A tryptophan on a helix of acylphosphatase from Bacillota marks the site studied here, with a valine and a leucine nearby and charged residues around them. The binder is a three-helix minibinder of 63 residues. All structures and changes in binding are computational predictions, not measurements.

Target sequence: MNFFKKFQTKYPKNPISATTEPLPIGDEVRMHYRFTGLVQGVGFRVEMWRRAMNMKLTGWVKNNFDGSVDAELQGPRQRIEKLIQQMHEIPRIHIETMDCQEIPLQEESEFELLNY

Starting binder sequence: SDEEIERFRNMTKAEQVQYNIEKMEAYIAKLRARGPSPENDEIIRELQEHIRKLRAELARLQQ

This is the structural model for those sequences.
């Protein structure tokens, strides 16, 4: 294994901070997120899926065994940032931490709901 | 595409709710076609609960 953990000092853990500094060049990006808090059993995955479908974002969202949620979102940066802000505004969902990281684009046509 | 997003934004609220219900129902059918799975059954249950809420909202919008 030639690549260990991704460093997190480059990406903010809180989306409010991330929304003020858009990523450079090109409007299409792919972001990986990990959410902790009250994020399972509260409709998080379906709420994200619905917004991604309406904003024509691709990727996936899945529950992890440890109670966290991972997601990957691909599309115009401004749409991804808007979706993330909307997720924070859902009253029954409480995001305690959010790690994010830019990753390479993928060929993809859908946004999937996944489970472990 | 931007055209599809603009069409969605120009829909009435009731049309948007109906559109989302249709997309959720299509996704449930896709999951069922993959065969029995406890994991997919949980996802289907969550989708069905959201559809129930959206159908109630649609009924209120049509009064």
């Amino acid at each position: 294994m030639n690549f260990f953990k991704k460093f997190q000092t480059k990406y903010p853990k809180n989306p409010i901070s991330a929304t003020t500094e858009p990523l450079p060049i090109g409007d299409e990006v792919r972001m990986h997120y990990r959410f902790t808090g009250l994020v399972q059993g509260v409709g998080f995955r379906v709420e994200m899926w619905r917004r991604a479908m309406n904003m024509k974002l691709t990727g996936w969202v899945k529950n992890n065994f440890d109670g966290s949620v991972d997601a990957e979102l691909q599309g115009p940066r401004q749409r991804i940032e808007k979706l993330i802000q909307q997720m924070h505004e859902i009253p029954r969902i409480h995001i305690e931490t959010m790690d994010c990281q830019e990753i390479p684009l993928q060929e993809e046509s859908e946004f999937e709901l996944l489970n472990y | 595409s931007d055209e599809e997003i603009e069409r969605f934004r120009n829909m009435t609220k009731a049309e948007q709710v109906q559109y989302n219900i249709e997309k959720m129902e299509a996704y449930i059918a896709k999951l069922r076609a993959r065969g029995p799975s406890p994991e997919n059954d949980e996802i289907i249950r969550e989708l069905q609960e959201h559809i129930r809420k959206l159908r109630a909202e649609l009924a209120r919008l049509q009064q």

Initially, binder helix 1 lies by the target's Asn54, Lys56 and Arg79, helix 2 crosses Trp49 and Arg50, and helix 3 meets Val46 and Leu113. Each step mutates the template, meaning the best design so far.

Step 1 combines Y27K in helix 2 with I43L in helix 3, and predicted binding is weaker than for the template. Binder Tyr27 rests against the target's Trp49 and Leu113 and hydrogen-bonds to Glu112 and the Leu113 backbone, while binder Ile43 touches Leu113 and Leu114. The variant cannot be placed reliably. Lysine probably substitutes poorly for the aromatic ring, but either mutation could be responsible.

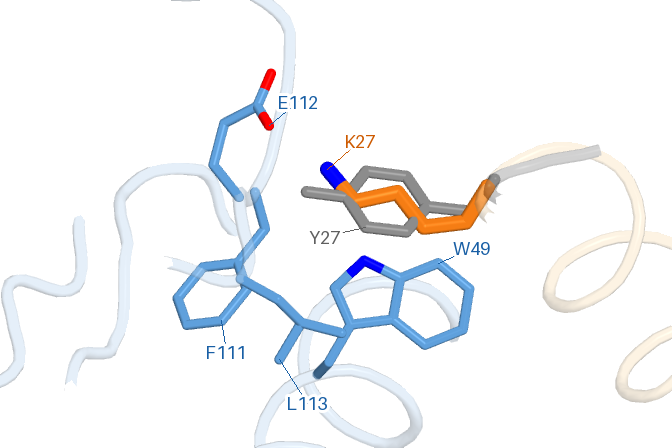
Y27K, overlaid on the earlier pose near target Trp49, Glu112 and Leu113, with the old side chain gray, the new one orange and target residues blue. These views use one predicted model apiece and draw its polar contacts as dashes; a bond that most other predictions lack is treated as absent in the text.

Under E4Q, in step 2, computed affinity goes down. Glu4 in binder helix 1 lies against the target's Lys56 and forms a salt bridge with it. Glutamine keeps the shape without the charge, which may explain why no dependable pose emerges.

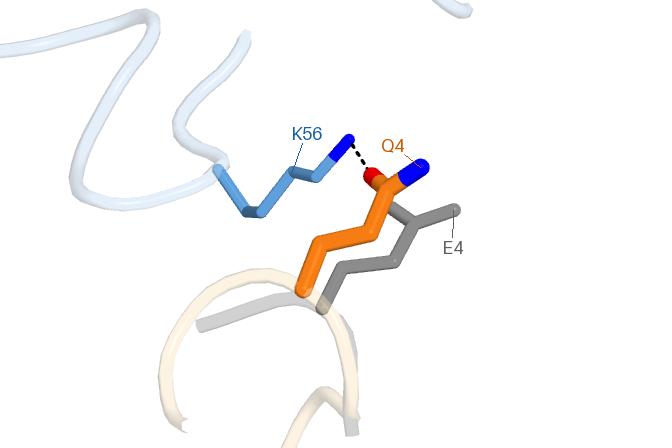
E4Q beside target Lys56.

Step 3 introduces N20Y, and modelled affinity improves over the template. Asn20 in binder helix 2 touches the target's Arg50 and hydrogen-bonds to Asn54. Tyrosine does both and also reaches Met53, so the larger contact surface plausibly helps in this setting. Binder Glu46 gains contact with target Val46, while helix 1 loses some packing on Met55 and Lys56. N20Y is carried forward.

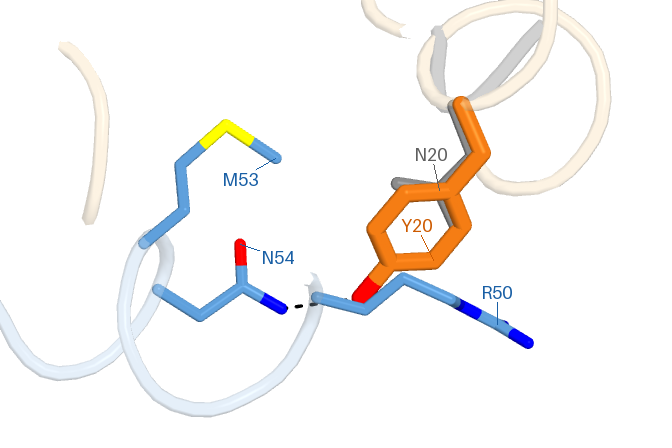
N20Y with target Arg50, Met53 and Asn54, the old binder overlaid on the new pose.

With H50D in place in step 4, predicted binding is much weaker. His50 in binder helix 3 sits against the target's Val46, and the aspartate variant has no reliable pose. Exchanging a ring for a negative charge near target Glu47 may be costly in these surroundings.

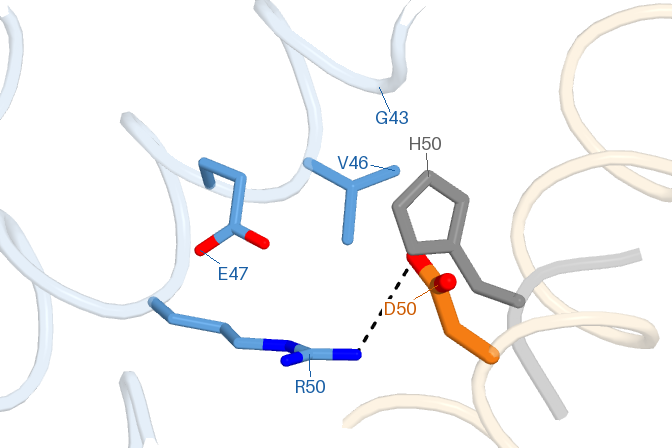
H50D near target Val46, Glu47 and Arg50.

Under M24A and H50D together, in step 5, computed affinity goes up. Met24 in binder helix 2 touches both Trp49 and Arg50 of the target, whereas alanine touches only Trp49. Binder Asp50 now contacts target Tyr11 and Val46 and forms a salt bridge with Arg50. Binder Glu42 also pairs with Arg45 and binder Leu47 reaches Trp49, although binder Glu46 leaves Val46. Since H50D alone is unfavorable, trimming the methionine may free Arg50 to meet the aspartate. M24A is not tested alone, and both mutations enter the template.

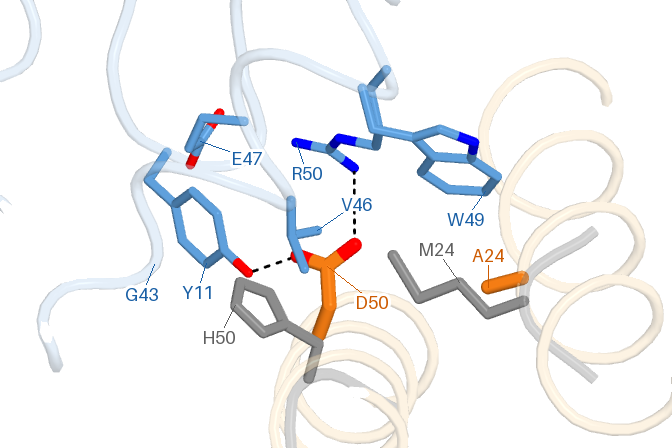
H50D and M24A around target Val46, Trp49 and Arg50.

In step 6, the R9T variant's modelled affinity declines sharply. In the current template, Arg9 of binder helix 1 hydrogen-bonds to the backbone of target Glu21. Threonine is probably too short to do so, and the variant's placement is uncertain.

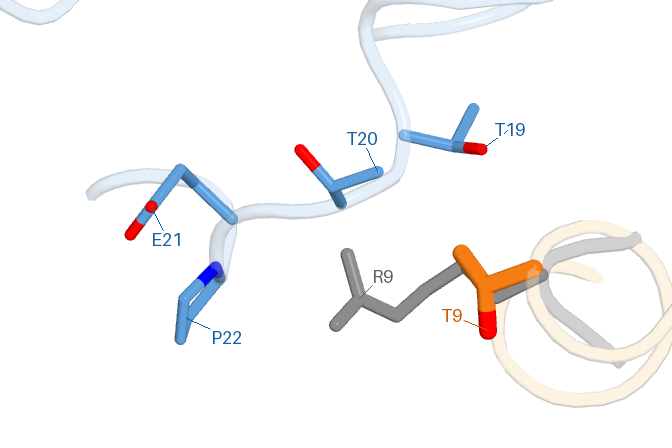
R9T overlaid on the earlier pose near target Thr20, Glu21 and Pro22.

With Y20N and L54A in place in step 7, predicted binding is much stronger. Binder Tyr20 by now lies against the target's Pro15, Ile16, Arg50 and Met53. The restored asparagine keeps only Arg50 of these but recovers the hydrogen bond to Asn54. Leu54 in binder helix 3 only grazes Arg50, and alanine makes no lasting contact. In helix 1, Asp2 regains its salt bridge to target Arg79 and Glu4 its packing on Lys56, while Ile5 leaves target Leu23. The binder may be seated better overall, but neither mutation can be credited alone. Both are kept.

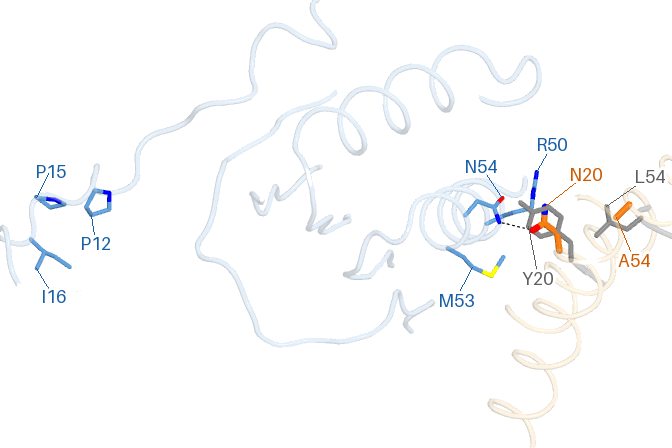
Y20N and L54A near target Pro15, Ile16, Arg50, Met53 and Asn54.

Under I5M and K30N, in step 8, computed affinity drops steeply. Ile5 in binder helix 1 rests on the target's Lys56, and Lys30 in helix 2 pairs with its Glu110. Methionine is more flexible than isoleucine and asparagine cannot form a salt bridge, so either could account for the lack of a trustworthy pose.

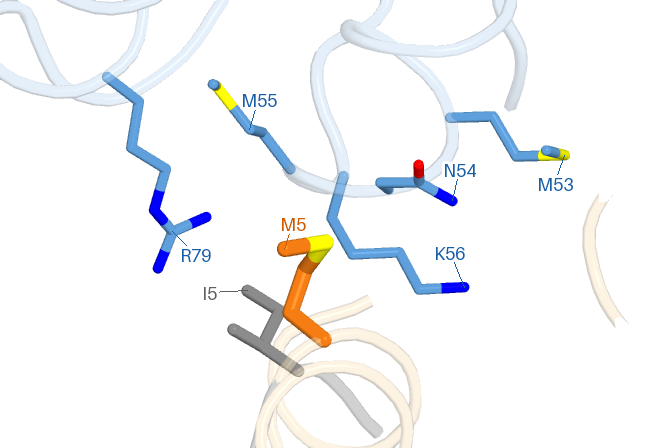
I5M overlaid on the earlier pose near target Met55, Lys56 and Arg79.

Step 9 makes R34M, and modelled affinity falls far below the template's. Arg34, at the end of binder helix 2, forms a salt bridge with target Glu112. The methionine variant has no well-defined pose, suggesting that a long side chain is insufficient without the positive charge.

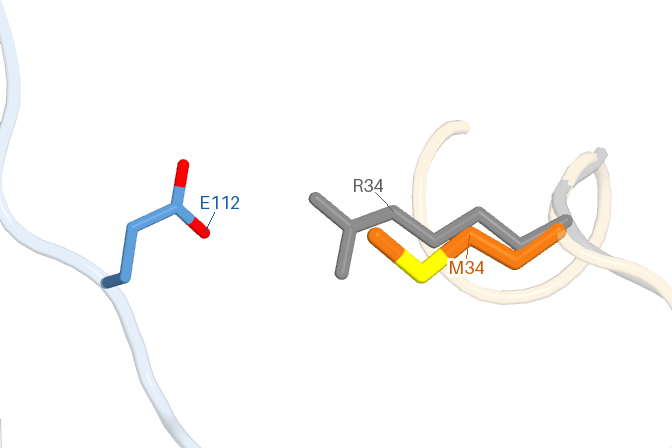
R34M overlaid on the earlier pose beside target Glu112.

With E4Y and K53A in place in step 10, predicted binding is much weaker. Binder Tyr4 still lies against target Lys56 but cannot form the salt bridge. In helix 3, alanine removes a positive charge close to target Arg92 and makes no stable contact. That should relieve repulsion, so the lost bridge is the likelier cause, consistent with E4Q, although the mutations are not separated.

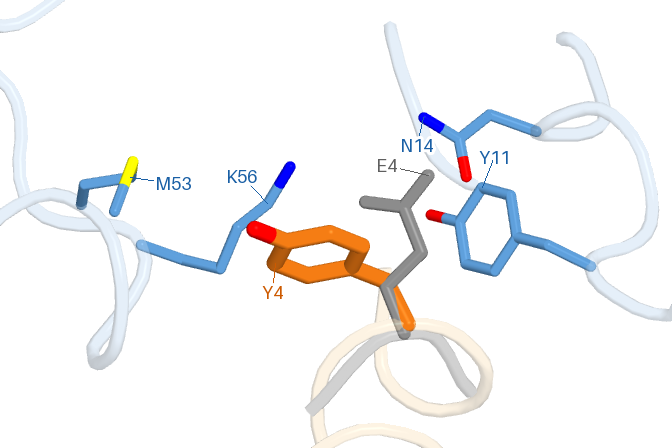
E4Y near target Met53 and Lys56, the old binder overlaid on the new pose.

Under F8I, in step 11, computed affinity goes down substantially. Phe8 in binder helix 1 lies against the target's Asn54, which isoleucine only brushes. Hydrophobicity alone appears not to replace the reach and flat face of the ring.

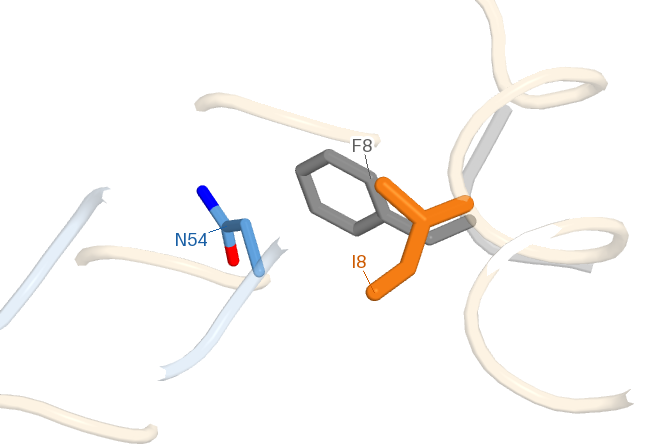
F8I beside target Asn54.

In step 12, the variant with F8E and L47M shows a large decline in modelled affinity. Binder Glu8 keeps no steady hold on the target. Leu47 in binder helix 3 touches the target's Val46, Trp49 and Leu113, while methionine retains only Trp49. The binder shifts, and its Asp2 and Glu4 lose their salt bridges to Arg79 and Lys56. Both mutations give up packing, so both may contribute.

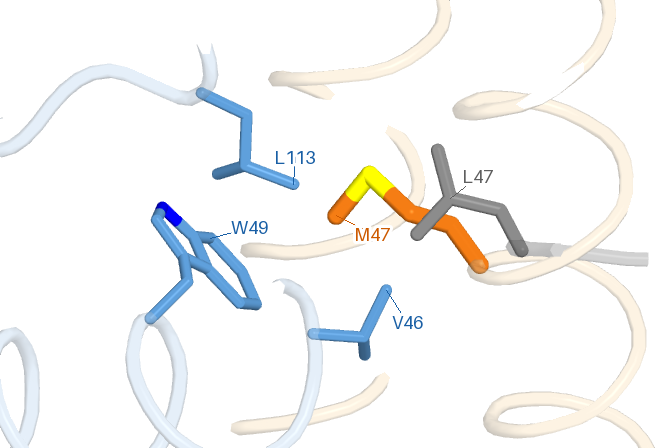
L47M among target Val46, Trp49 and Leu113.

With F8T in place in step 13, predicted binding is again much weaker, and no reliable pose is found. Like isoleucine, threonine is short and branched, and it probably cannot cover target Asn54 as binder Phe8 does.

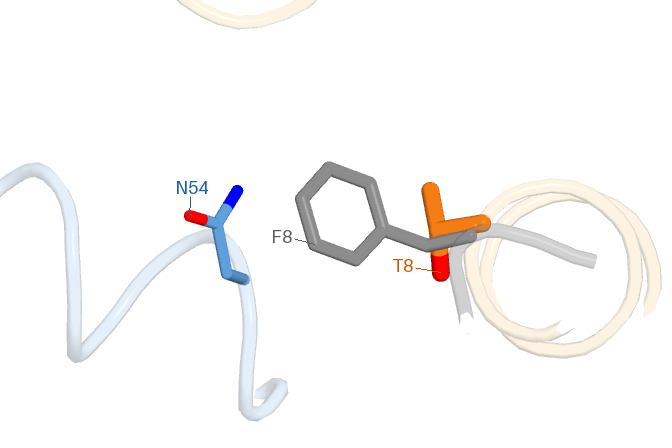
F8T overlaid on the earlier pose beside target Asn54.

Under Y19F and R34Q, in step 14, computed affinity falls markedly. Position 19 of binder helix 2 makes only glancing contact with target Asn54, with or without its hydroxyl. Binder Gln34 loses the salt bridge to Glu112 and finds no steady replacement. Together with R34M, this points to the missing charge, though a cost from Y19F is not excluded.

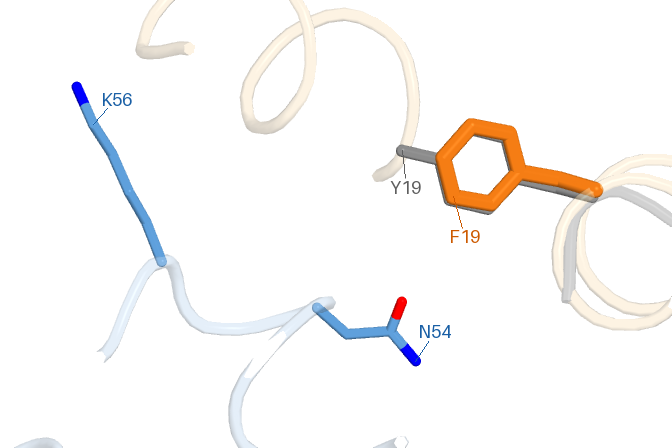
Y19F near target Asn54 and Lys56.

Step 15 introduces E39L, and modelled affinity improves over the template. Glu39, at the start of binder helix 3, touches the target's Asn115. Leucine keeps that contact and adds the terminal Tyr116, whose ring likely suits a nonpolar neighbor better than a carboxylate. E39L joins the template.

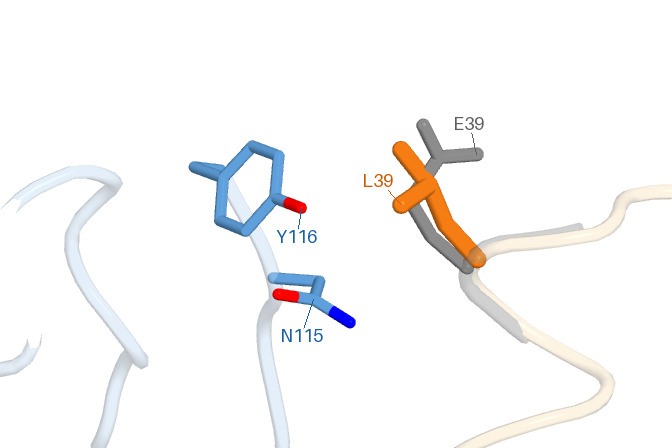
E39L with target Asn115 and Tyr116.

With N20Q in place in step 16, predicted binding is far weaker. Binder Gln20 still touches target Arg50 but loses the hydrogen bond to Asn54. The extra methylene presumably moves the amide out of position.

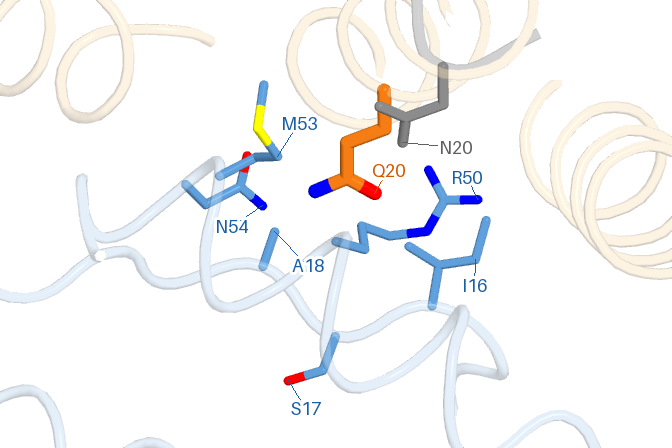
N20Q near target Arg50, Met53 and Asn54.

Under E46L and D50Q, in step 17, computed affinity goes down sharply. In binder helix 3, Glu46 pairs with the target's Arg45, while Asp50 touches Val46 and pairs with Arg50, despite the like charge of nearby Glu47. The variant cannot be positioned with confidence. Losing the salt bridges probably outweighs any relief of repulsion, but each mutation's share is unknown.

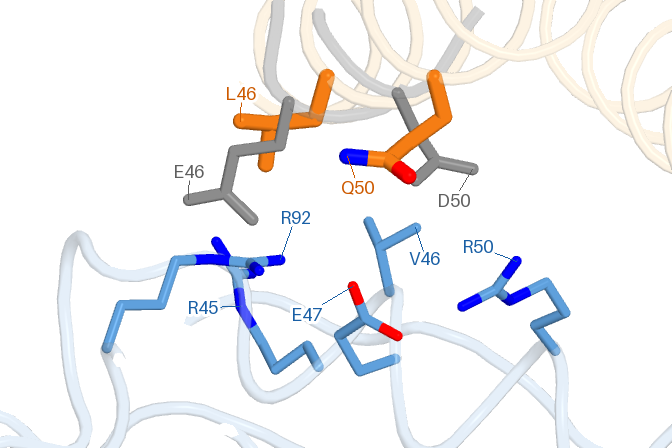
D50Q and E46L near target Arg45, Val46, Glu47 and Arg50.

The best design overall comes from step 15 and differs from the start by M24A, E39L, H50D and L54A. Its interface is modelled with confidence, and its predicted binding is much stronger than that of the starting design.

Final binder sequence: SDEEIERFRNMTKAEQVQYNIEKAEAYIAKLRARGPSPLNDEIIRELQEDIRKARAELARLQQ

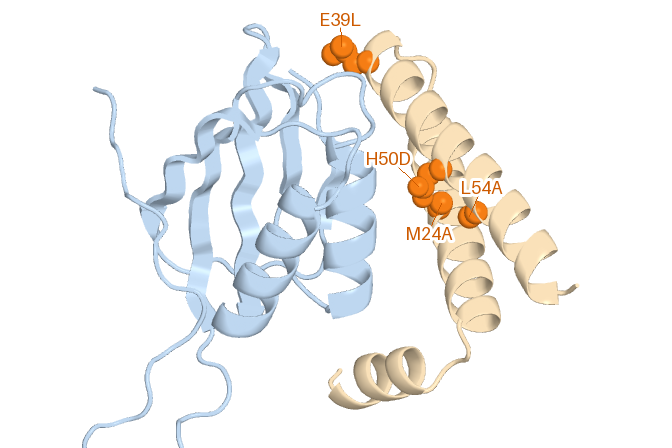
The final complex, with the target pale blue, the binder pale orange and side chains that differ from the start as orange spheres.

The predictions favor a binder that covers the target's Val46, Trp49, Leu113 and Leu114 with nonpolar surface, supplied here by binder Tyr27, Ile43 and Leu47, although these are varied only in paired mutations. Leucine at binder position 39 extends the cover to Tyr116. Target Asn54 is best served by an aromatic ring at position 8 and a hydrogen-bonding residue at position 20, asparagine in the final setting. Around target Arg50, the favored arrangement is aspartate at binder position 50 with alanine at 24, and alanine at 54 accompanies the largest step forward.

At the rim, the predictions favor complementary charges: binder Asp2, Glu4, Glu46 and Lys30 facing target Arg79, Lys56, Arg45 and Glu110, and binder Arg34 facing Glu112. Single mutations support Glu4 and Arg34, though their bridges do not appear in the final model. The changes to avoid are neutralizing these charges, replacing the ring of Phe8, shortening Arg9, lengthening Asn20 to glutamine, and introducing Asp50 while Met24 remains.